The target is a DUF2442 domain-containing protein, and the sequence used here may be a single domain of it.

Target sequence: MDHAPILVHRIAPTGGRRVVIRIRGVDTVLGVAFSDQDLIEFLRRLDVPGPEDLVLGDSEVIAWQGGKPHVYEERDDV

The binder is an antibody Fv with a heavy chain (HC) and a light chain (LC).

Starting sequences: VH: QVQLVQSGAEVKETGESLNISCKVSGNSVTDYWFSWVRQMPGNGLEWMGRINPEDSETNYRPSFQGHVTISADKSTSTAYLQWRSLKASDTAMYYCARGNAASDPSSPGSSLFEIWGQGTMVTVSS VL: EIVMTQSPLTLPVTPGAPASISCRSSQSVIFDIGLKLLDWYLQKPGQSPQLLIYLNKIRDSGVPDRFSGSGSGTDFTLKISRVEAEDVGVYYCMQSYDGDDFGQGTRLEIK

The two are predicted to dock like this:
Amino acid sequence: MDHAPILVHRIAPTGGRRVVIRIRGVDTVLGVAFSDQDLIEFLRRLDVPGPEDLVLGDSEVIAWQGGKPHVYEERDDV
Amino acid sequence: QVQLVQSGAEVKETGESLNISCKVSGNSVTDYWFSWVRQMPGNGLEWMGRINPEDSETNYRPSFQGHVTISADKSTSTAYLQWRSLKASDTAMYYCARGNAASDPSSPGSSLFEIWGQGTMVTVSS
Amino acid sequence: EIVMTQSPLTLPVTPGAPASISCRSSQSVIFDIGLKLLDWYLQKPGQSPQLLIYLNKIRDSGVPDRFSGSGSGTDFTLKISRVEAEDVGVYYCMQSYDGDDFGQGTRLEIK
């Protein structure tokens, strides 16, 4: 999908990732997610079908910007 | 804060022309669409049309096409609603409302109206 | 053009009681991955309209959580769990899927 409607921004310095819905070029902030469950809940609140499958199945409708999918905080490397 | 300030109330006669305005205060770095919404006395809200002030792209509800003209002046951040010849049925409250900014210039903006003007009452007597 | 039909047109409510306002669209307003392009506005007496809920579910800033939206497809409902005096006014649904169309309004009254 060339235009993903769900945008997950880079990990914020305070942790978490801003979640944005893009509709016809207009961005609406849904909130800040600190986990996959938070992201799933944002989508569930909007009654989006299959939010678990979209998030956990790495659907193309979600664009992860600036960080790895499913990572919501900076971590020490081991 | 962003505010929409509309021109003052108008008392006109049938057949006269009229131009009412809606000025945006506060700056924005993104494009916004302005809509005009009519509310006839004792009636509900009716979307009339919208304009993107950047390129003057305009969309009208078909029932208003040709009866009113929507225009804008981007240098003053002002939208206009104009009649060449008023009818008694044009008596109404007129609101301007601003939709959310579009991030893609090729796409129309959202019609999510978070910001509304205070209204302009237009009274047309025969 | 999508016809938006609200019911009831007038809704008298005892303070503290729940209220429900129905909005039906002449065609589906579901966009993309299931986003519902259905919004709710309140016009309090003597005031400009104000946004309450957008995308059927998101309350605008400052809107109390006693307001909620539900529904899908062509049938939507605004619910107020416990009506307060400040809730008096006319409620409008609006679709933004194809053009912009308001419902005819529902006047909420305290009886």

The site combines hydrophobic residues, including Ile6, Ile23, Val26, Leu46 and Val48, with the charged Arg24 and Asp47. Binder residues always carry HC or LC, and unlabelled residues belong to the target. Numbering is sequential along each chain and follows no antibody convention.

All structures and binding effects here are computed, and confirming them would take experiments. Each variant is built on and compared with the baseline, the best design so far.

## Variant 1

HC Asn100→Ser + LC Lys57→Ser. The asparagine rests on Val26, while the lysine lies against Leu46 and forms a salt bridge with Asp47. Predicted binding against the baseline: a tie, so neither replacement is kept.

HC Ser100 still meets Val26, and LC Ser57 hydrogen-bonds to the Arg45 backbone. LC Lys36 takes over the Asp47 salt bridge, which may compensate.

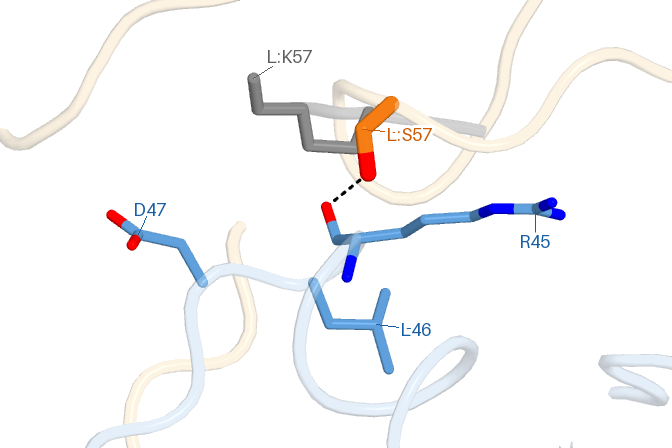
LC Lys57→Ser beside Arg45, Leu46 and Asp47, with the old side chain gray, the new one orange and target residues blue. Here and below, any dashes link polar atoms that lie close in one sampled model; the text follows the consensus of the predictions, so the two can differ.

## Variant 2

LC Leu37→His + LC Leu55→His. These leucines contact Ile23 and Leu46, respectively. The expected effect on affinity is strongly detrimental, and the baseline stays.

No reliable binding arrangement emerges. Polar histidines probably suit these hydrophobic partners poorly, though either replacement could be responsible.

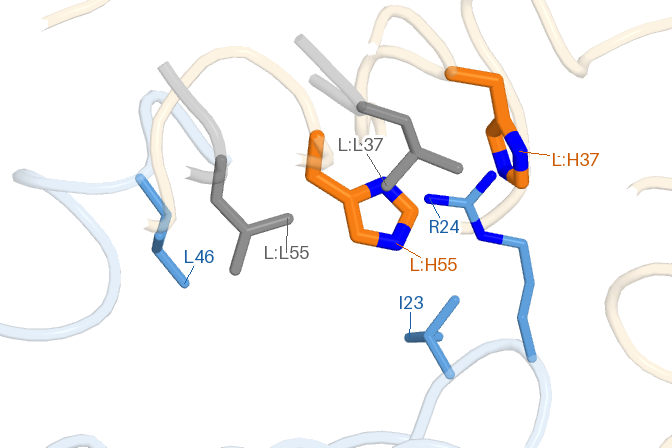
LC Leu37→His + LC Leu55→His with Ile23, Arg24 and Leu46.

## Variant 3

HC Ala101→Trp + HC Asp104→Gln. Both original residues graze Gly25, and the alanine also brushes Val26. Relative to the baseline, modelled association is essentially unaltered, and the pair is set aside.

HC Trp101 lies against Asp27, their backbones hydrogen-bonded, and HC Gln104 just reaches Arg22. The added contacts bring no evident advantage.

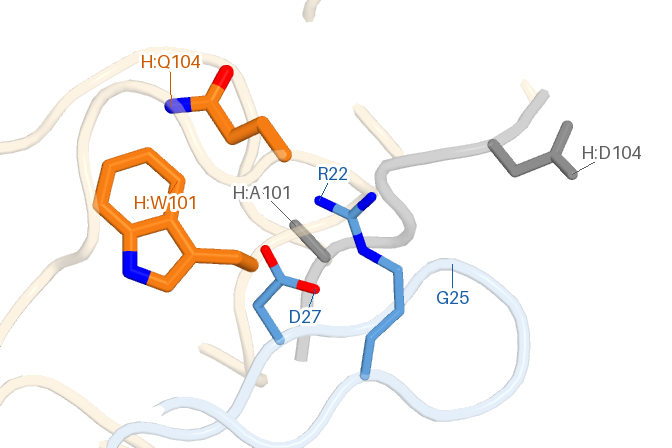
HC Ala101→Trp + HC Asp104→Gln with Arg22, Gly25 and Asp27.

## Variant 4

HC Ser110→Pro + LC Lys57→Ile. The serine touches Val26, and the lysine engages Leu46 and Asp47. In predicted binding, the advantage goes to the baseline.

HC Pro110 meets Ile23 instead, and LC Ile57 contacts Arg45 and Leu46. LC Lys36 picks up the salt bridge as in variant 1, so the cost may lie in proline constraining the loop or in the isoleucine's fit.

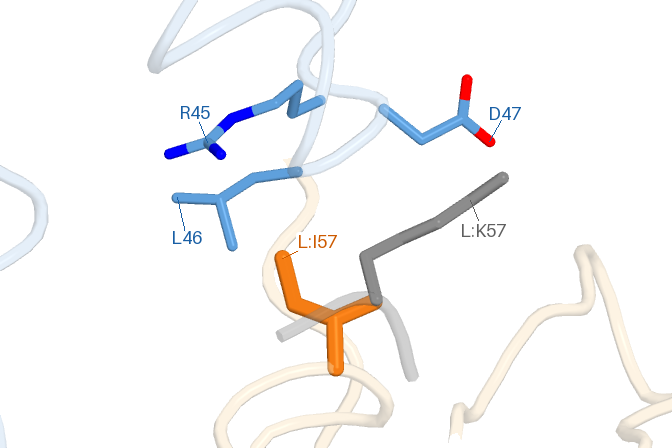
LC Lys57→Ile with Arg45, Leu46 and Asp47.

## Variant 5

HC Pro108→Leu + LC Ser96→Thr. The proline skims Arg24, to which the serine's backbone hydrogen-bonds. No appreciable effect on affinity is expected, and the baseline stays.

HC Leu108 has no lasting target contact, and LC Thr96 only brushes Arg24. The lost hydrogen bond appears dispensable.

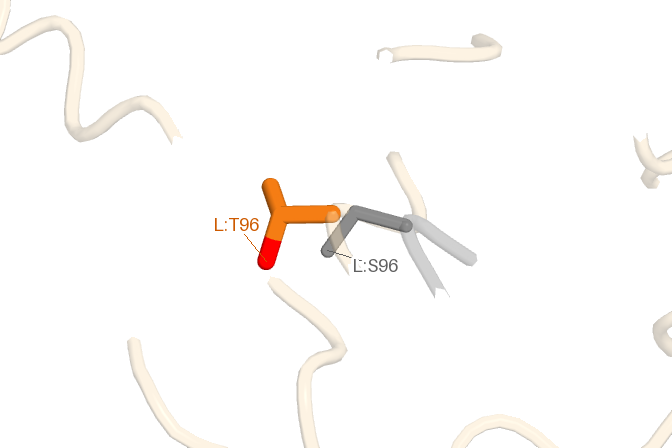
LC Ser96→Thr, with no target residue near enough to draw.

## Variant 6

HC Pro108→Leu + LC Tyr54→Gly. The proline grazes Arg24, and the framework tyrosine leans on Thr28. The pair leaves computed association about level with the baseline and is not adopted.

Neither new residue holds a target contact, but the binder shifts and LC Leu35 reaches Leu46, perhaps offsetting the missing ring.

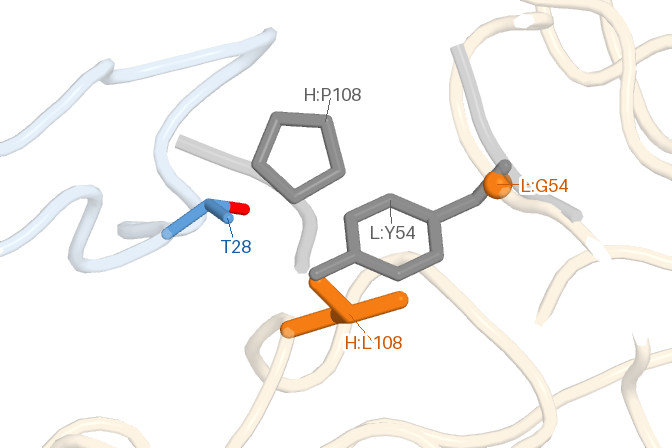
HC Pro108→Leu + LC Tyr54→Gly with Thr28, the old binder overlaid on the new pose.

## Variant 7

HC Asn100→Val + LC Leu37→Trp. The asparagine sits against Val26 and the leucine against Ile23. Compared for predicted binding, the baseline comes out ahead.

Both new residues keep those partners and add Arg24, while LC Phe31 loses Ile23. The bulky tryptophan may disturb the fit around Ile23, though its effect is not isolated.

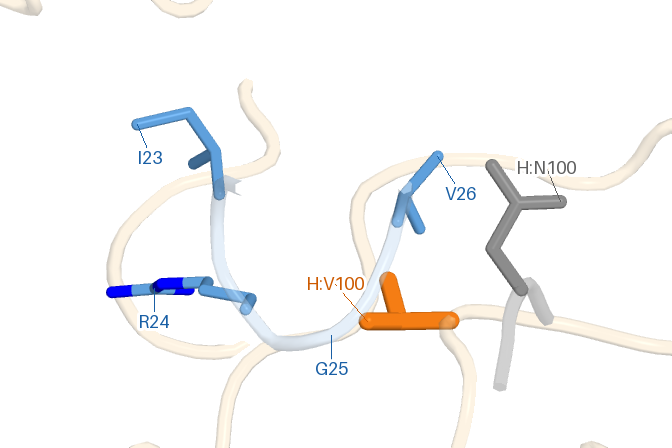
HC Asn100→Val with Ile23, Arg24, Gly25 and Val26, the old binder overlaid on the new pose.

## Variant 8

LC Asn56→Thr + LC Lys57→Asp. In CDR-L2, the asparagine has no regular partner, while the lysine contacts Leu46 and pairs with Asp47. Predicted effect on affinity: severely detrimental, so the pair is dropped.

The complex cannot be modelled with confidence. A plausible cause is repulsion between the new aspartate and Asp47.

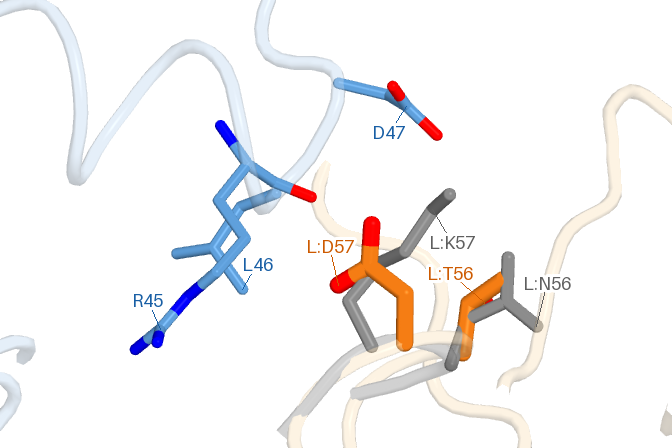
LC Asn56→Thr + LC Lys57→Asp with Arg45, Leu46 and Asp47, the variant overlaid on the earlier pose.

## Variant 9

HC Pro108→Arg + HC Ser111→Gly. In CDR-H3, the proline lightly touches Arg24 and the serine makes no consistent contact. Relative to the baseline, the pair weakens modelled association and is discarded.

HC Arg108 still only grazes Arg24, and HC Gly111 finds no partner. The contacts do not explain the loss, though charge repulsion or a looser loop might.

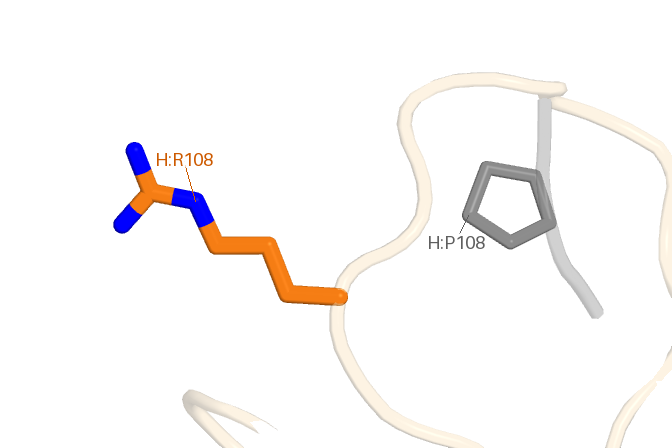
HC Pro108→Arg, the old binder overlaid on the new pose, with no target residue in drawing range.

## Variant 10

HC Asp104→Asn + HC Ser107→Asn. These residues brush Gly25 and Arg24, respectively. Computed binding ties with the baseline, which is retained.

HC Asn104 stays marginal, while HC Asn107 settles against Arg24. Closer contact with that flexible side chain seems to add little.

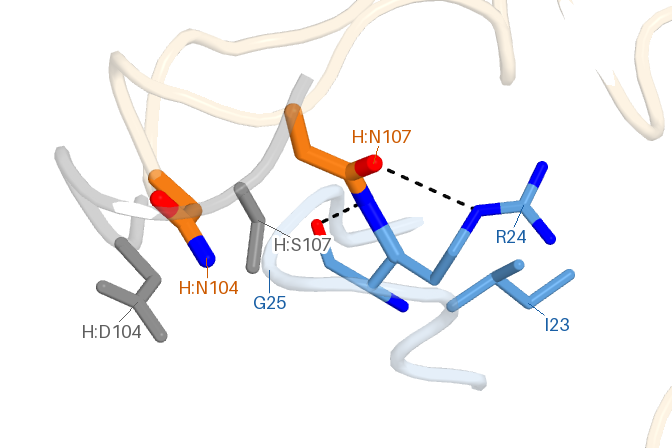
HC Asp104→Asn + HC Ser107→Asn with Ile23, Arg24 and Gly25.

## Variant 11

LC Lys57→Glu + LC Tyr97→Arg. The lysine meets Leu46 and Asp47, and the tyrosine's backbone hydrogen-bonds to Arg24. The expected effect on affinity is detrimental, and neither is kept.

The binder's placement is too uncertain to assign contacts. Each replacement could bring like charges together, glutamate near Asp47 and arginine near Arg24.

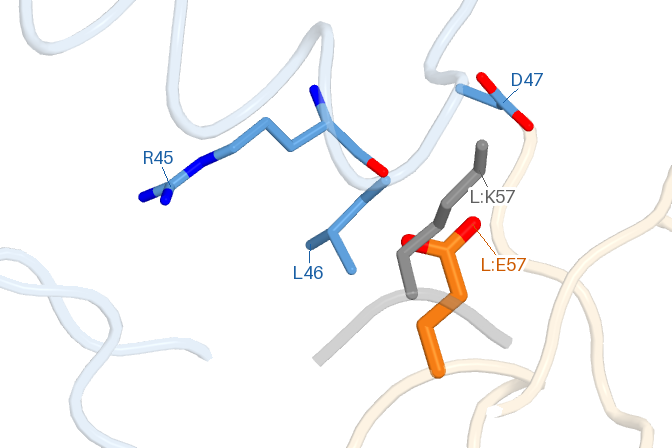
LC Lys57→Glu with Arg45, Leu46 and Asp47.

## Variant 12

HC Ser103→Phe + LC Ile33→Pro. The serine hydrogen-bonds to the Gly25 backbone, and the isoleucine nestles among Pro5, Ile6, Val48 and Val61. Predicted association is little changed, so the baseline stands.

HC Phe103 lets go of the target. LC Pro33 stays in the hydrophobic patch, exchanging Pro5 for Leu54, while LC Phe31 picks up Pro5. Keeping this patch covered may account for the tie.

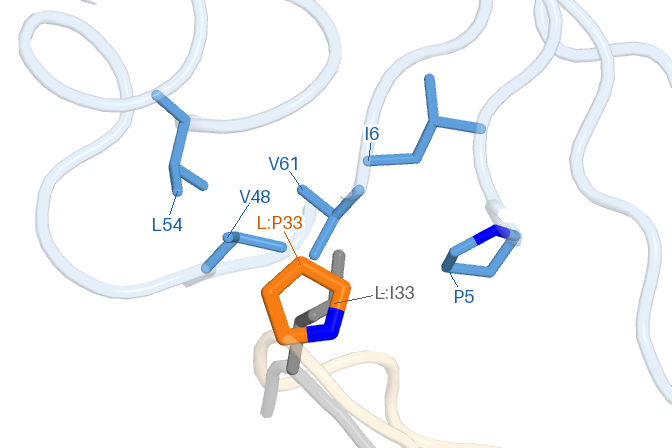
LC Ile33→Pro with Pro5, Ile6, Val48, Leu54 and Val61.

## Variant 13

HC Ala102→Glu + LC Asp98→Lys. The alanine just reaches Gly25, and the CDR-L3 aspartate has no stable target contact. Predicted binding against the baseline: advantage to the variant, which becomes the new baseline.

Neither new residue engages the target steadily, but the pose moves. HC Trp33 and HC Arg50 hydrogen-bond to the backbones of Gly25 and Arg24, respectively, which also brings the two arginines' charges close. Some LC contacts lapse, including the bond from LC Tyr97 to Arg24. The benefit seems indirect and cannot be assigned to either replacement.

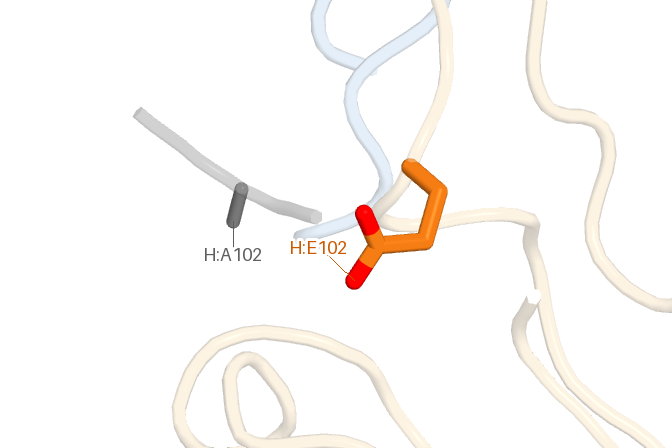
HC Ala102→Glu, the old binder overlaid on the new pose, with no target residue in drawing range.

## Variant 14

HC Gly109→Ser + LC Gly99→Asn. The glycine backbones now hydrogen-bond to Val29 and Arg24, respectively. Effect on affinity: essentially none expected, so both glycines stay.

Both bonds survive, as is reasonable for interactions that need no particular side chain. Elsewhere, HC Pro108 gains Leu30 and LC Phe31 loses Pro5.

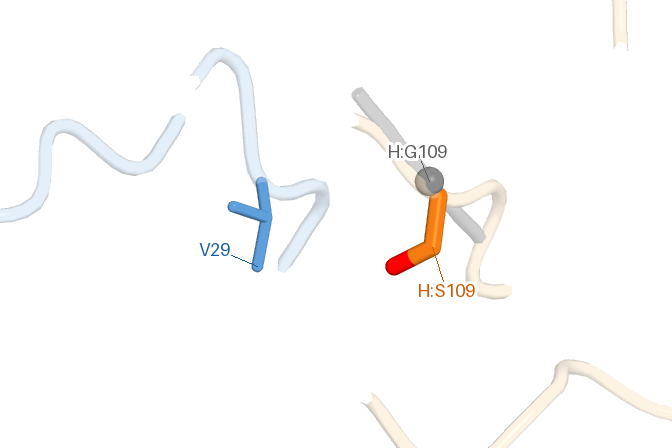
HC Gly109→Ser with Val29.

## Variant 15

LC Phe31→Tyr + LC Asp32→Arg. In CDR-L1, the phenylalanine contacts Pro5 and Ile23, while the aspartate skims Pro5 and Val61. Relative to the baseline, the pair strengthens modelled association and is carried forward.

LC Tyr31 keeps Ile23, and LC Arg32 lies along Pro5 and hydrogen-bonds to the His3 backbone. HC Pro108 also gains Leu30, and HC Ser111 gains Asp27. Arginine's reach and charge may suit the target's N-terminal segment, which includes Asp2, although the tyrosine could contribute too.

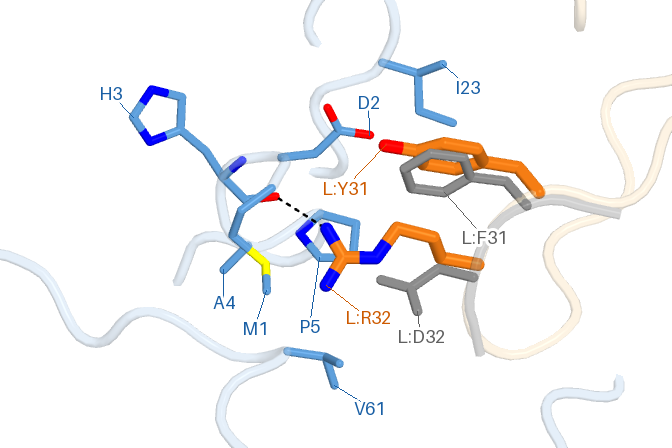
LC Phe31→Tyr + LC Asp32→Arg with Met1 through Pro5, Ile23 and Val61.

## Variant 16

HC Pro53→Ala + HC Pro108→Asp. The first proline, in CDR-H2, has no persistent target contact, and the second rests on Leu30. Computed binding favors the baseline.

HC Ala53 remains unengaged, and HC Asp108 merely grazes Val29. HC Ser111 loses Val26, Asp27 and its hydrogen bond to Thr28. A carboxylate probably fits poorly beside Leu30, and removing proline may unsettle the loop.

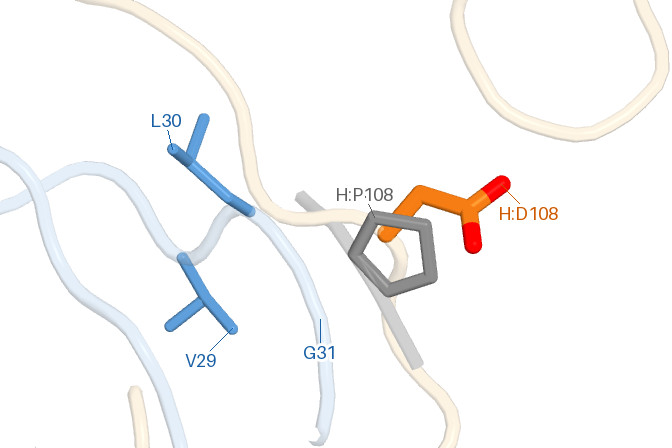
HC Pro108→Asp with Val29, Leu30 and Gly31.

## Variant 17

HC Ser106→Asp + LC Asp100→Tyr. The serine brushes Val32, and the LC aspartate forms a salt bridge with Arg24. The predicted effect on affinity is beneficial, and this becomes the baseline.

HC Asp106 forms a salt bridge with Arg18 and contacts Val32, while the HC Pro105 backbone also bonds to Arg18. LC Tyr100 has no steady partner, but LC Tyr97 regains Arg24, and HC Arg50 no longer crowds that residue's charge. Anchoring at Arg18 and reduced repulsion may together outweigh the lost bridge.

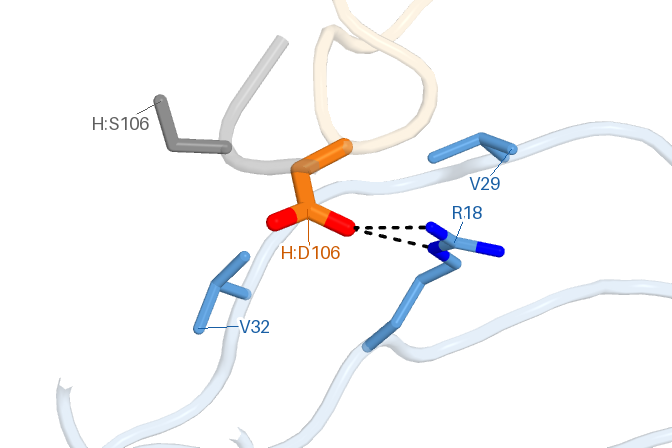
HC Ser106→Asp with Arg18, Val29 and Val32.

## Variant 18

HC Ser103→Asp + LC Ser96→Asp. Neither serine now contacts the target consistently. Relative to the baseline, the pair greatly weakens predicted association and is rejected.

HC Asp103 finds no partner, and the LC Asp96 backbone bonds to Arg24. Meanwhile, HC Asp106 loses Arg18 and Val32, and HC Ser111 loses its Thr28 hydrogen bond. The added charges may rearrange CDR-H3 away from these anchors.

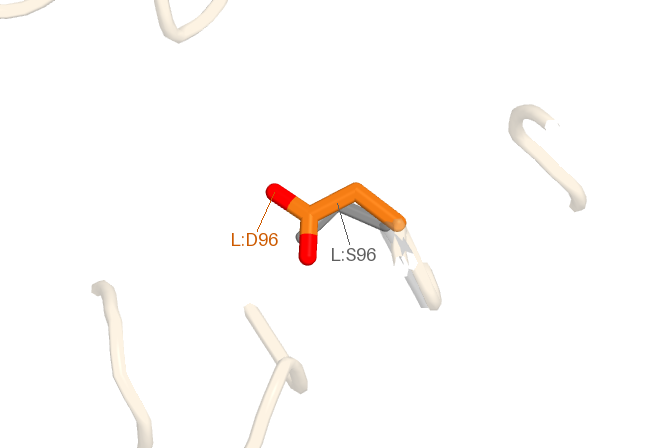
LC Ser96→Asp, with no target residue near enough to draw.

## Final design

The overall best is variant 17, predicted to bind far better than the start and modelled with a confident interface. It carries HC Ala102→Glu + HC Ser106→Asp + LC Phe31→Tyr + LC Asp32→Arg + LC Asp98→Lys + LC Asp100→Tyr.

Final sequences: VH: QVQLVQSGAEVKETGESLNISCKVSGNSVTDYWFSWVRQMPGNGLEWMGRINPEDSETNYRPSFQGHVTISADKSTSTAYLQWRSLKASDTAMYYCARGNAESDPDSPGSSLFEIWGQGTMVTVSS VL: EIVMTQSPLTLPVTPGAPASISCRSSQSVIYRIGLKLLDWYLQKPGQSPQLLIYLNKIRDSGVPDRFSGSGSGTDFTLKISRVEAEDVGVYYCMQSYKGYDFGQGTRLEIK

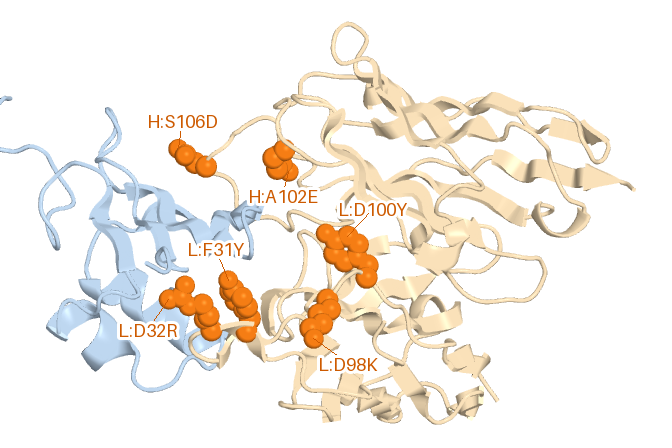
The whole final complex, with the target pale blue, the binder pale orange and side chains that differ from the start as orange spheres.

## What this target wants

The predictions favor a hydrophobic LC surface with complementary charges around it. An aromatic LC residue 31 and LC Leu37 cover Ile23, and LC Leu35 meets Ile21. A nonpolar LC residue 33 sits among Ile6, Val48 and Val61, while LC Leu55 and LC Ile58 cover Leu46. At the edges, LC Arg32 reaches His3 and Pro5, and LC Lys57 pairs with Asp47, though serine appears tolerable there when another lysine supplies the bridge.

In CDR-H3, the favored arrangement has an acidic HC residue 106 facing Arg18 and a nonpolar HC residue 108 on Leu30. The HC Gly109 backbone pairs with Val29, and the small, polar HC Ser111 bonds to Thr28. HC Glu102 and LC Lys98 are favored together despite lacking steady contacts.

Because replacements come in pairs, individual liabilities remain inferences. The predictions argue against an acid at LC position 57, histidines at LC positions 37 and 55, and tryptophan at LC position 37. They also disfavor charge at HC position 108, the combination of HC Pro110 with LC Ile57, and aspartates added together at HC position 103 and LC position 96. Extra contacts alone do not reliably improve predicted binding.